Side-chain swaps in a minibinder against an Aeoliella Hpt domain protein

The starting design was a helical minibinder of 93 residues that laid its first and third helices against a helical face of its target, an Hpt domain protein from Aeoliella.

Target sequence, which may be one domain of the protein: MSPQSVPATLRRSELGKLVDLFVSELPLRLSVIEQLVSANDRESLCRAAHQLKSSAGSYGFGDLCLYAGRVEALCRSSQTSQELLLEAVDELLDQAHRVAA

Starting binder sequence: SEERRERDWREAQLVKYNLMMEFRQRLREMEDPSEEEVERLRERYVDEFVRIFRELDIDEVEEYKEKFIPVLKSVWKRVKRKKERERRERERR

A model of the two together, with the target as the first chain:
């Protein structure tokens, strides 16, 4: 086994670790999002939703990316009712539960 | 220390998430719960939250508790709206 063949194997192992880390931290991110929506802190919620969208997209969780993006977009619109925003977060939770399960 | 505070924060978020999700599921399973029944269930989850935090020796339990209660109230608002919507759909049939 040559030292040069090991880096490719390590890159696969490292990517798997990053995906596992993302999944393990998902409950933490969702707990923060829940606190922010319940407090109607839309500026912070928008940033948290954006970060989740970006991470989910990077690791290939397409549905999670989509639902986080919807929360982000709704936060930016002054026309979004609190009820609609709460429902969007609830739908995001359902998607995240499918990933964490 | 800074490391302990970060660990405590992470533990707090995991406990909050797990209890919030259990509370949400219990509410979904209840058929037409009264506001009093929901309040009692909410109190049970707040008590469990405090118990777990004390077992984990997490500082600032009251601060975390104060932030957790609005989350549980927000969860009920969402479940309640969904149950009311489902009832209206049944009545239209």

All structures and outcomes described here were predicted by computation, and none was measured.

Along binder helix 1, Trp9, Gln13, Leu14 and Tyr17 covered a largely nonpolar target patch formed by Pro27, Leu28, Leu30, Ser31 and Val32. At its edges, binder Arg10 paired with target Glu25, and binder Lys16 hydrogen-bonded to target Gln35. Farther along, the binder's Met20 and Met21 lay against the target's Glu34, Leu93 and His97. Binder Arg24 formed salt bridges with target Asp90 and Asp94, sharing the latter with binder Arg28.

From binder helix 3, Lys67 and Val71 touched target Gln35 and Glu34, respectively. Arg78, Arg81 and Arg85 of the same helix faced the target's acidic Glu34, Glu83, Glu87 and Asp90. Each variant was made by swapping binder residues in the running best, initially this design, and was compared with it.

The Trp9 to Leu variant was predicted to be a worse binder than the running best. Tryptophan had rested on target Val32, whereas leucine found no lasting partner, and binder Leu14 also lost its contact with target Pro27. The smaller side chain probably could not span the distance that the indole ring had covered. Trp9 was retained.

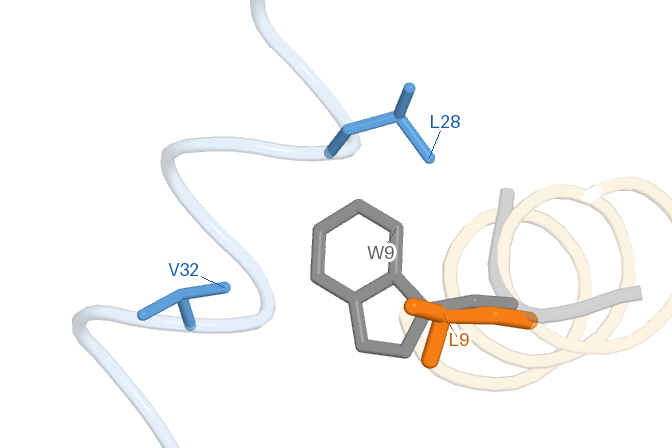
Trp9 to Leu beside target Leu28 and Val32, with the old side chain in gray, the new one in orange and target residues in blue. In every panel, a dashed line is a polar contact in that particular model; only those that persist from model to model count as bonds in the text.

For Tyr17 to His with Val71 to Thr, the computed verdict was detrimental. Histidine kept tyrosine's contacts with target Pro27 and Leu30, but threonine only grazed target Glu34, against which valine had packed. Both swaps put more polar groups at packing positions, which may have made burial less favorable, although their effects could not be separated. Neither was kept.

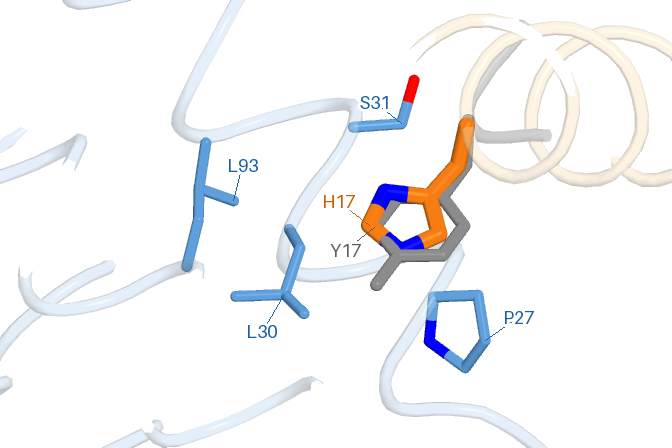
Tyr17 to His with target Pro27, Leu30, Ser31 and Leu93.

Swapping Lys67 to Gln, Pro70 to Ser and Arg78 to Trp, all in helix 3, greatly reduced predicted target engagement. Beforehand, the lysine had lain against target Gln35, the proline had brushed target Ser38, and the arginine had bridged target Glu34 and Asp90 while leaning on Leu86. The variant could not be placed reliably, so its new contacts were unknown. Removing a positive charge from between two carboxylates was a plausible cause, but was not tested alone. The variant was discarded.

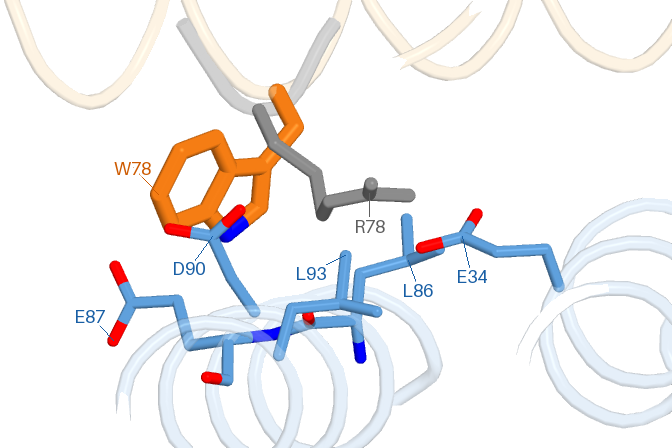
Arg78 to Trp, overlaid on the earlier design's pose, with target Glu34, Leu86, Glu87, Asp90 and Leu93.

In the variant combining Tyr17 to Arg, Met20 to Ile and Arg85 to Leu, modelled recognition of the target was far poorer than in the running best. No dependable binding arrangement emerged. On the target, the tyrosine had covered Pro27 and Leu30, the methionine had touched Glu34 and Leu93, and the arginine had paired with Glu87. The swaps thus added charge opposite a nonpolar patch and removed it opposite an acid, either of which could have hurt. All three were dropped.

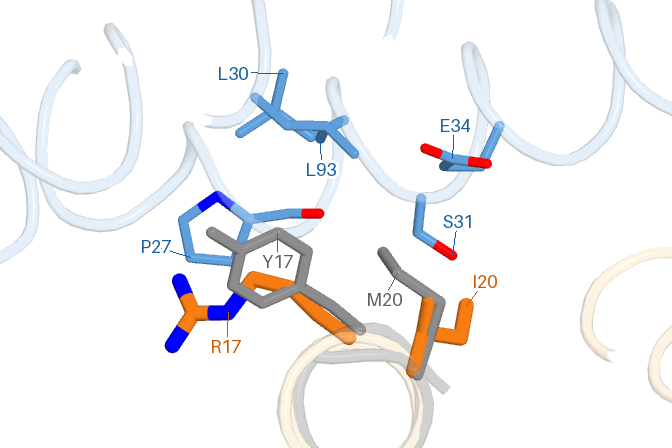
Tyr17 to Arg and Met20 to Ile, overlaid on the earlier design's pose, with target Pro27, Leu30, Ser31, Glu34 and Leu93.

The Arg24 to Phe variant looked like a far worse binder in the prediction. Arginine had formed salt bridges with target Asp90 and Asp94, and with phenylalanine the binder's position became uncertain. A phenyl ring offers carboxylates neither a countercharge nor a hydrogen-bond donor. Because this swap stood alone, it suggested that these salt bridges anchored the interface, and Arg24 stayed.

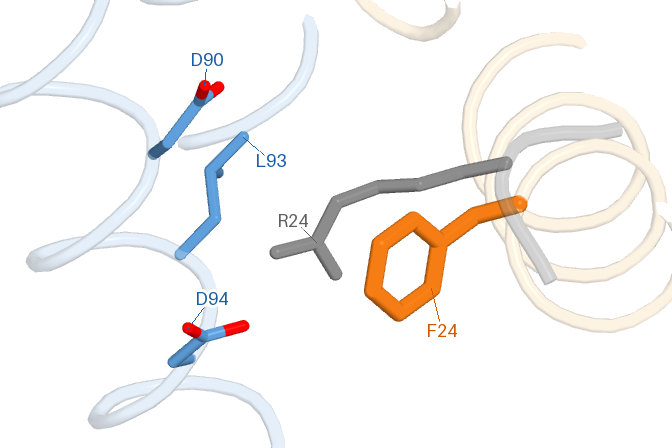
Arg24 to Phe with target Asp90, Leu93 and Asp94.

Lys16 to Ala with Tyr17 to Met was predicted to be strongly detrimental. The pair removed the amine that had bonded to target Gln35 and the ring that had covered target Pro27 and Leu30, leaving no trustworthy model of the complex. Flexible methionine may have been a poor substitute for a flat, rigid ring, though the shortening at binder position 16 could also have contributed. The running best was unchanged.

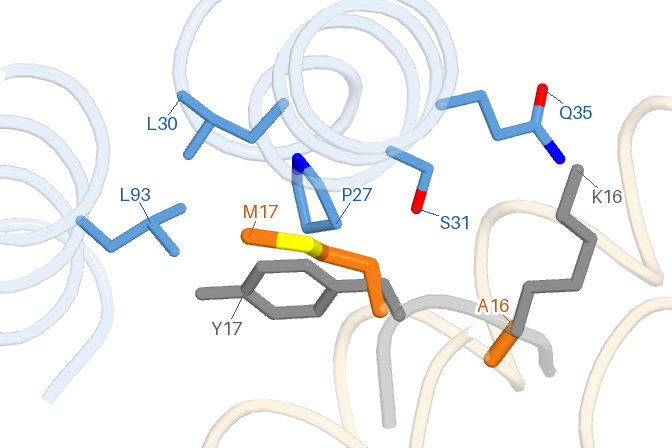
Tyr17 to Met and Lys16 to Ala with target Pro27, Leu30, Ser31, Gln35 and Leu93.

Swapping Leu14 to Ile and Lys77 to Arg improved predicted target engagement. Isoleucine only skimmed target Pro27 and Leu28, where leucine had packed, and neither side chain at position 77 in helix 3 held a consistent target contact. Elsewhere, binder Ser74 gained a hydrogen bond to target Ser38. A small shift in seating may have helped, but the swapped residues' own contacts did not explain the gain. This variant became the running best.

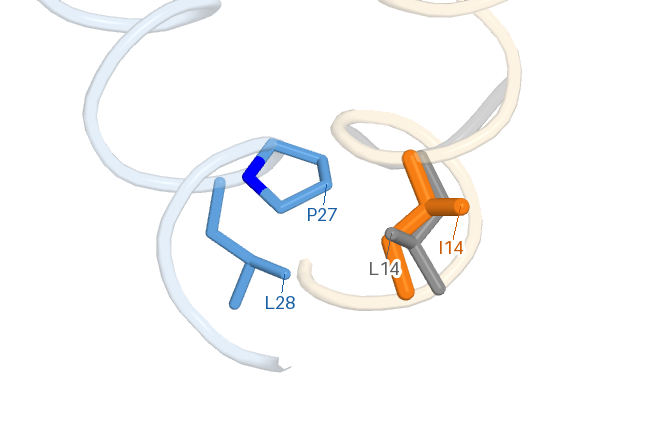
Leu14 to Ile with target Pro27 and Leu28.

With binder Ser34 changed to Thr, computed recognition was about equal to that of the running best. This loop position had no stable contact with the target before or after, so the added methyl group presumably had little to act on. The swap was not carried forward.

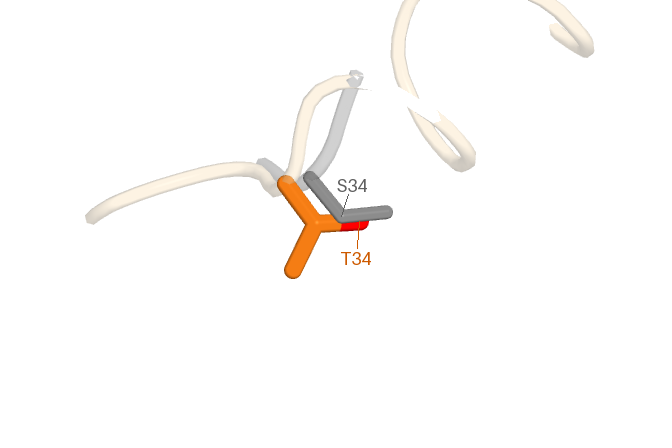
Ser34 to Thr in the binder, with no target residue near enough to be drawn.

The variant pairing Ile14 to Ala with Ser74 to Ala was predicted to bind far worse. Binder Ala14 kept only a faint touch on target Pro27 and no longer reached Leu28, while binder Ala74 lacked the hydroxyl that had bonded to target Ser38. Binder Met20 also left target Leu93, although binder Lys16 gained a hydrogen bond to target Ser31. Trimming both helices at once may have loosened the fit, and the pair was rejected.

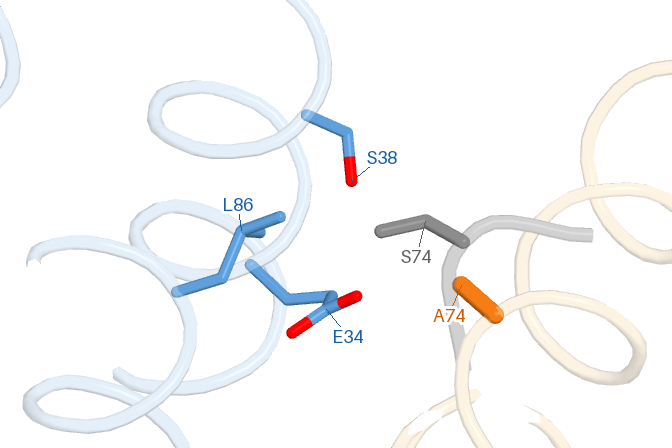
Ser74 to Ala with target Glu34, Ser38 and Leu86.

The computed verdict on Arg10 to Glu with Ser74 to Glu was detrimental. Binder Glu10 still lay against target Leu28, as arginine had, but binder Glu74 exchanged the bond to target Ser38 for a glancing contact with Leu86. Other contacts shifted both ways: binder Gln13 replaced Lys16 in bonding to target Gln35, for example, and binder Trp9 left target Val32. Two new carboxylates were probably unwelcome near so acidic a surface. Neither was kept.

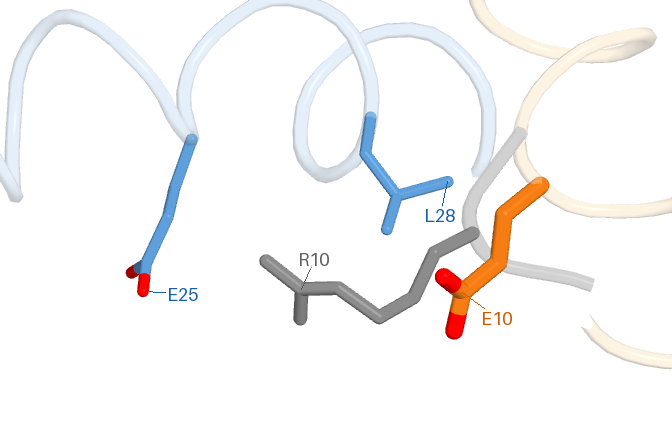
Arg10 to Glu with target Glu25 and Leu28.

Val71 to Leu improved modelled engagement relative to the running best. Both side chains packed against target Glu34, so the visible changes lay elsewhere. Binder Gln13 gained a hydrogen bond to target Gln35, and binder Lys16 gained one to target Ser31 along with a salt bridge to Glu34. In exchange, the binder's Met20, Arg24 and Ser74 lost their respective links to the target's Leu93, Asp90 backbone and Ser38. Leucine reaches farther than valine and suits a helix better, which may have settled the binder more favorably. The swap joined the running best.

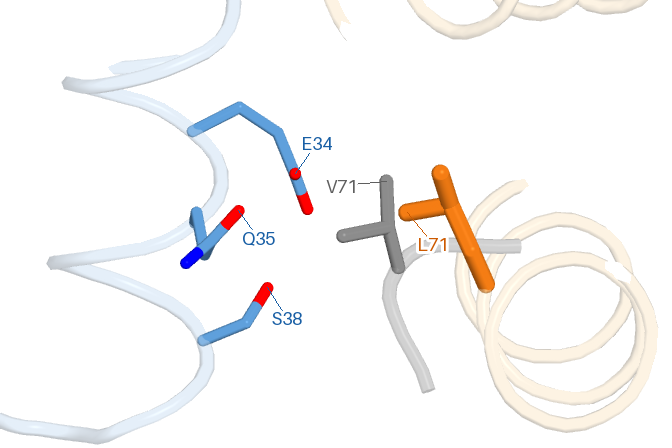
Val71 to Leu with target Glu34, Gln35 and Ser38.

In the Gln13 to Phe variant, predicted recognition roughly matched that of the running best. Glutamine had touched target Leu28 and made side-chain hydrogen bonds to Ser31 and Gln35. Phenylalanine gave up those bonds but spread across target Leu28, Ser31, Val32 and Gln35, and a backbone hydrogen bond to Ser31 survived. Broader packing apparently offset the lost polar contacts. Gln13 remained.

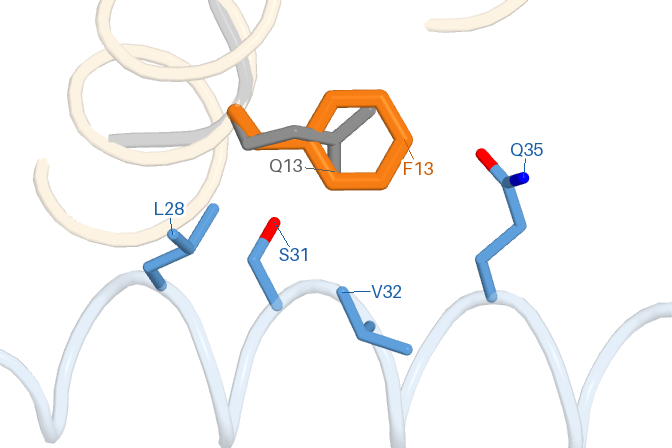
Gln13 to Phe with target Leu28, Ser31, Val32 and Gln35.

A variant with Gln13 to Phe, Phe23 to Tyr and Tyr45 to Leu was predicted to bind neither better nor worse. Binder Phe13 made the same trade as before, and binder Tyr17 lost a contact with target Leu93. Binder positions 23 and 45, in helices 1 and 2, had no persistent target partner in either form, which probably explained their lack of apparent effect. These swaps were set aside.

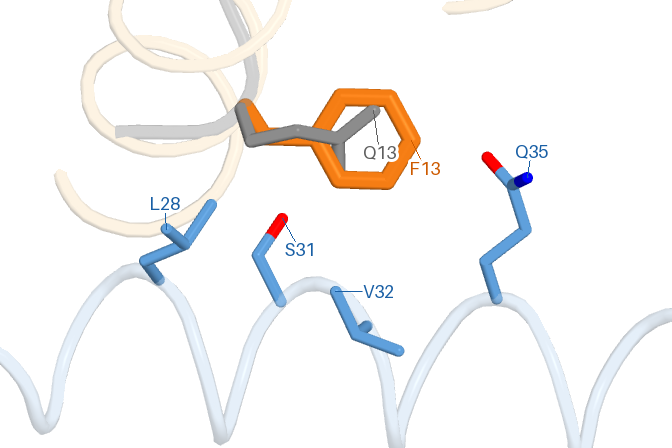
Gln13 to Phe beside target Leu28, Ser31, Val32 and Gln35.

Together, Tyr17 to Leu, Arg24 to Met and Arg78 to Trp were computed to be severely detrimental. The tyrosine had covered target Pro27, Leu30, Ser31 and Leu93. Both arginines had paired with target Asp90, and the first also with Asp94. No reliable placement was found for the variant, which was discarded. Leaving those acids without their partners was a likely cause, consistent with the earlier swaps of these arginines, though losing the tyrosine ring may have added to it.

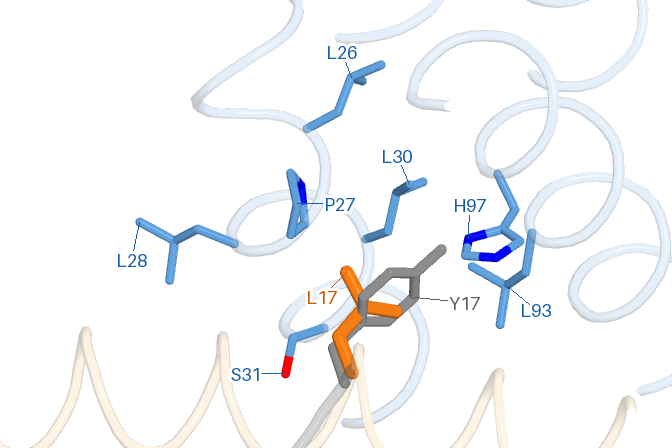
Tyr17 to Leu, overlaid on the earlier design's pose, with target Leu26, Pro27, Leu28, Leu30, Ser31, Leu93 and His97.

Swapping Lys16 to Gln, Asn18 to Tyr and Met20 to Phe, all in helix 1, improved predicted engagement. Methionine had packed only against target Glu34, whereas phenylalanine also reached Ser31 and Leu93. The new tyrosine settled onto target Pro27, which asparagine had scarcely met. Binder Tyr17 moved away from target Ser31 and Leu93 to pack against and hydrogen-bond with His97. Glutamine gave up lysine's bonds to target Ser31 and Glu34, merely brushing Ser31 and Gln35. Added aromatic packing may have outweighed that loss, but no single swap could be credited. All three entered the running best.

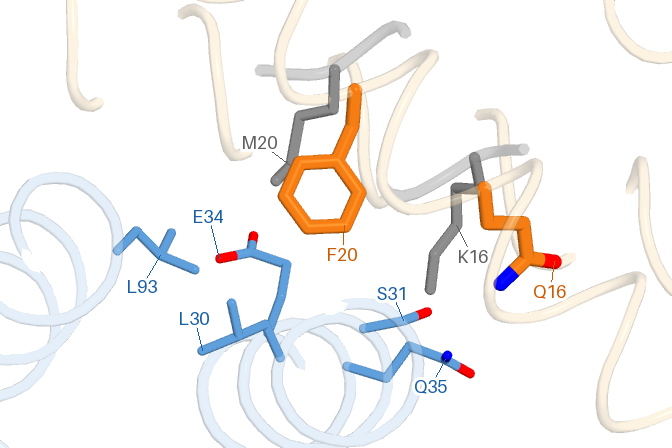
Met20 to Phe and Lys16 to Gln with target Leu30, Ser31, Glu34, Gln35 and Leu93.

In the variant with Gln13 to Phe and Leu71 to Val, modelled recognition was about the same as in the running best. Phenylalanine again traded side-chain hydrogen bonds for wider packing, and valine touched target Glu34 and Gln35 as leucine had. Binder Tyr17 lost its hold on target His97, while it and binder Gln16 gained backbone-mediated hydrogen bonds with target Ser31. Leucine's earlier advantage may have depended on its surroundings, or the two swaps may have offset each other. Neither was adopted.

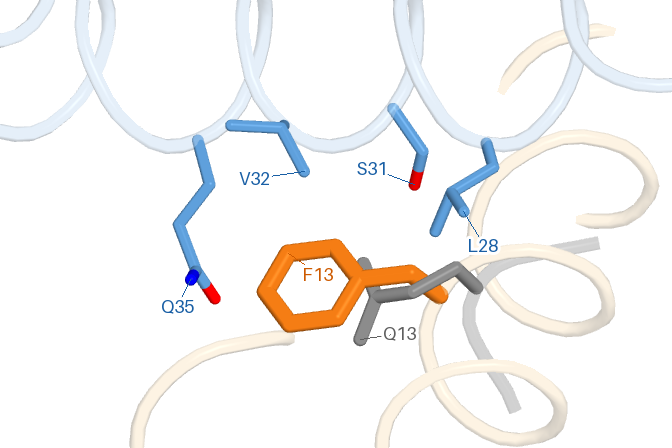
Gln13 to Phe among target Leu28, Ser31, Val32 and Gln35.

The best design overall therefore carried Leu14 to Ile, Lys16 to Gln, Asn18 to Tyr, Met20 to Phe, Val71 to Leu and Lys77 to Arg. It was predicted to be a far better binder than the starting design, and its interface was modelled with confidence.

Final binder sequence: SEERRERDWREAQIVQYYLFMEFRQRLREMEDPSEEEVERLRERYVDEFVRIFRELDIDEVEEYKEKFIPLLKSVWRRVKRKKERERRERERR

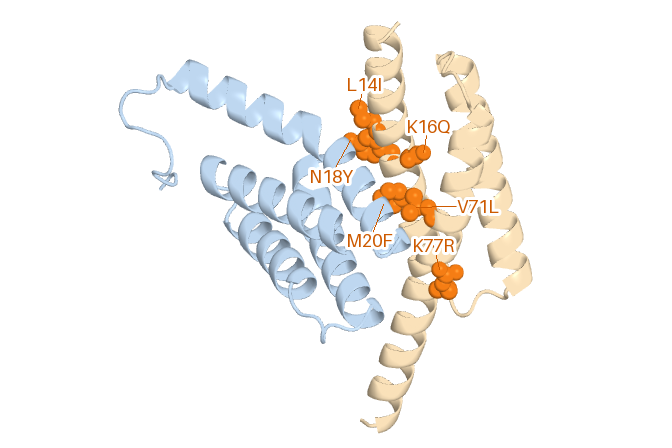
The whole final complex, with the target in pale blue, the binder in pale orange and side chains that differ from the start as orange spheres.

The predictions favored a binder that met the target's acids with positive charge. The clearest case was binder Arg24 opposite target Asp90 and Asp94. In the final model, the binder's Arg10, Arg28, Arg78, Arg81 and Arg85 extended that pairing across the target's Glu25, Glu34, Glu83, Glu87, Asp90 and Asp94. For the target's packing surface around Pro27, Leu28, Leu30, Val32, Leu93 and His97, the predictions favored large binder side chains: Trp9, Tyr17 and, as part of a group of swaps, Tyr18 and Phe20. Binder Leu71 helped opposite target Glu34 in at least one setting, while binder position 13 accepted either glutamine or phenylalanine.

The predictions argued against shrinking binder Trp9 or replacing interface arginines with nonpolar residues. They also disfavored every variant that replaced binder Tyr17, put glutamates at positions 10 and 74, or cut positions 14 and 74 back to alanine, although those swaps were seen only in combination.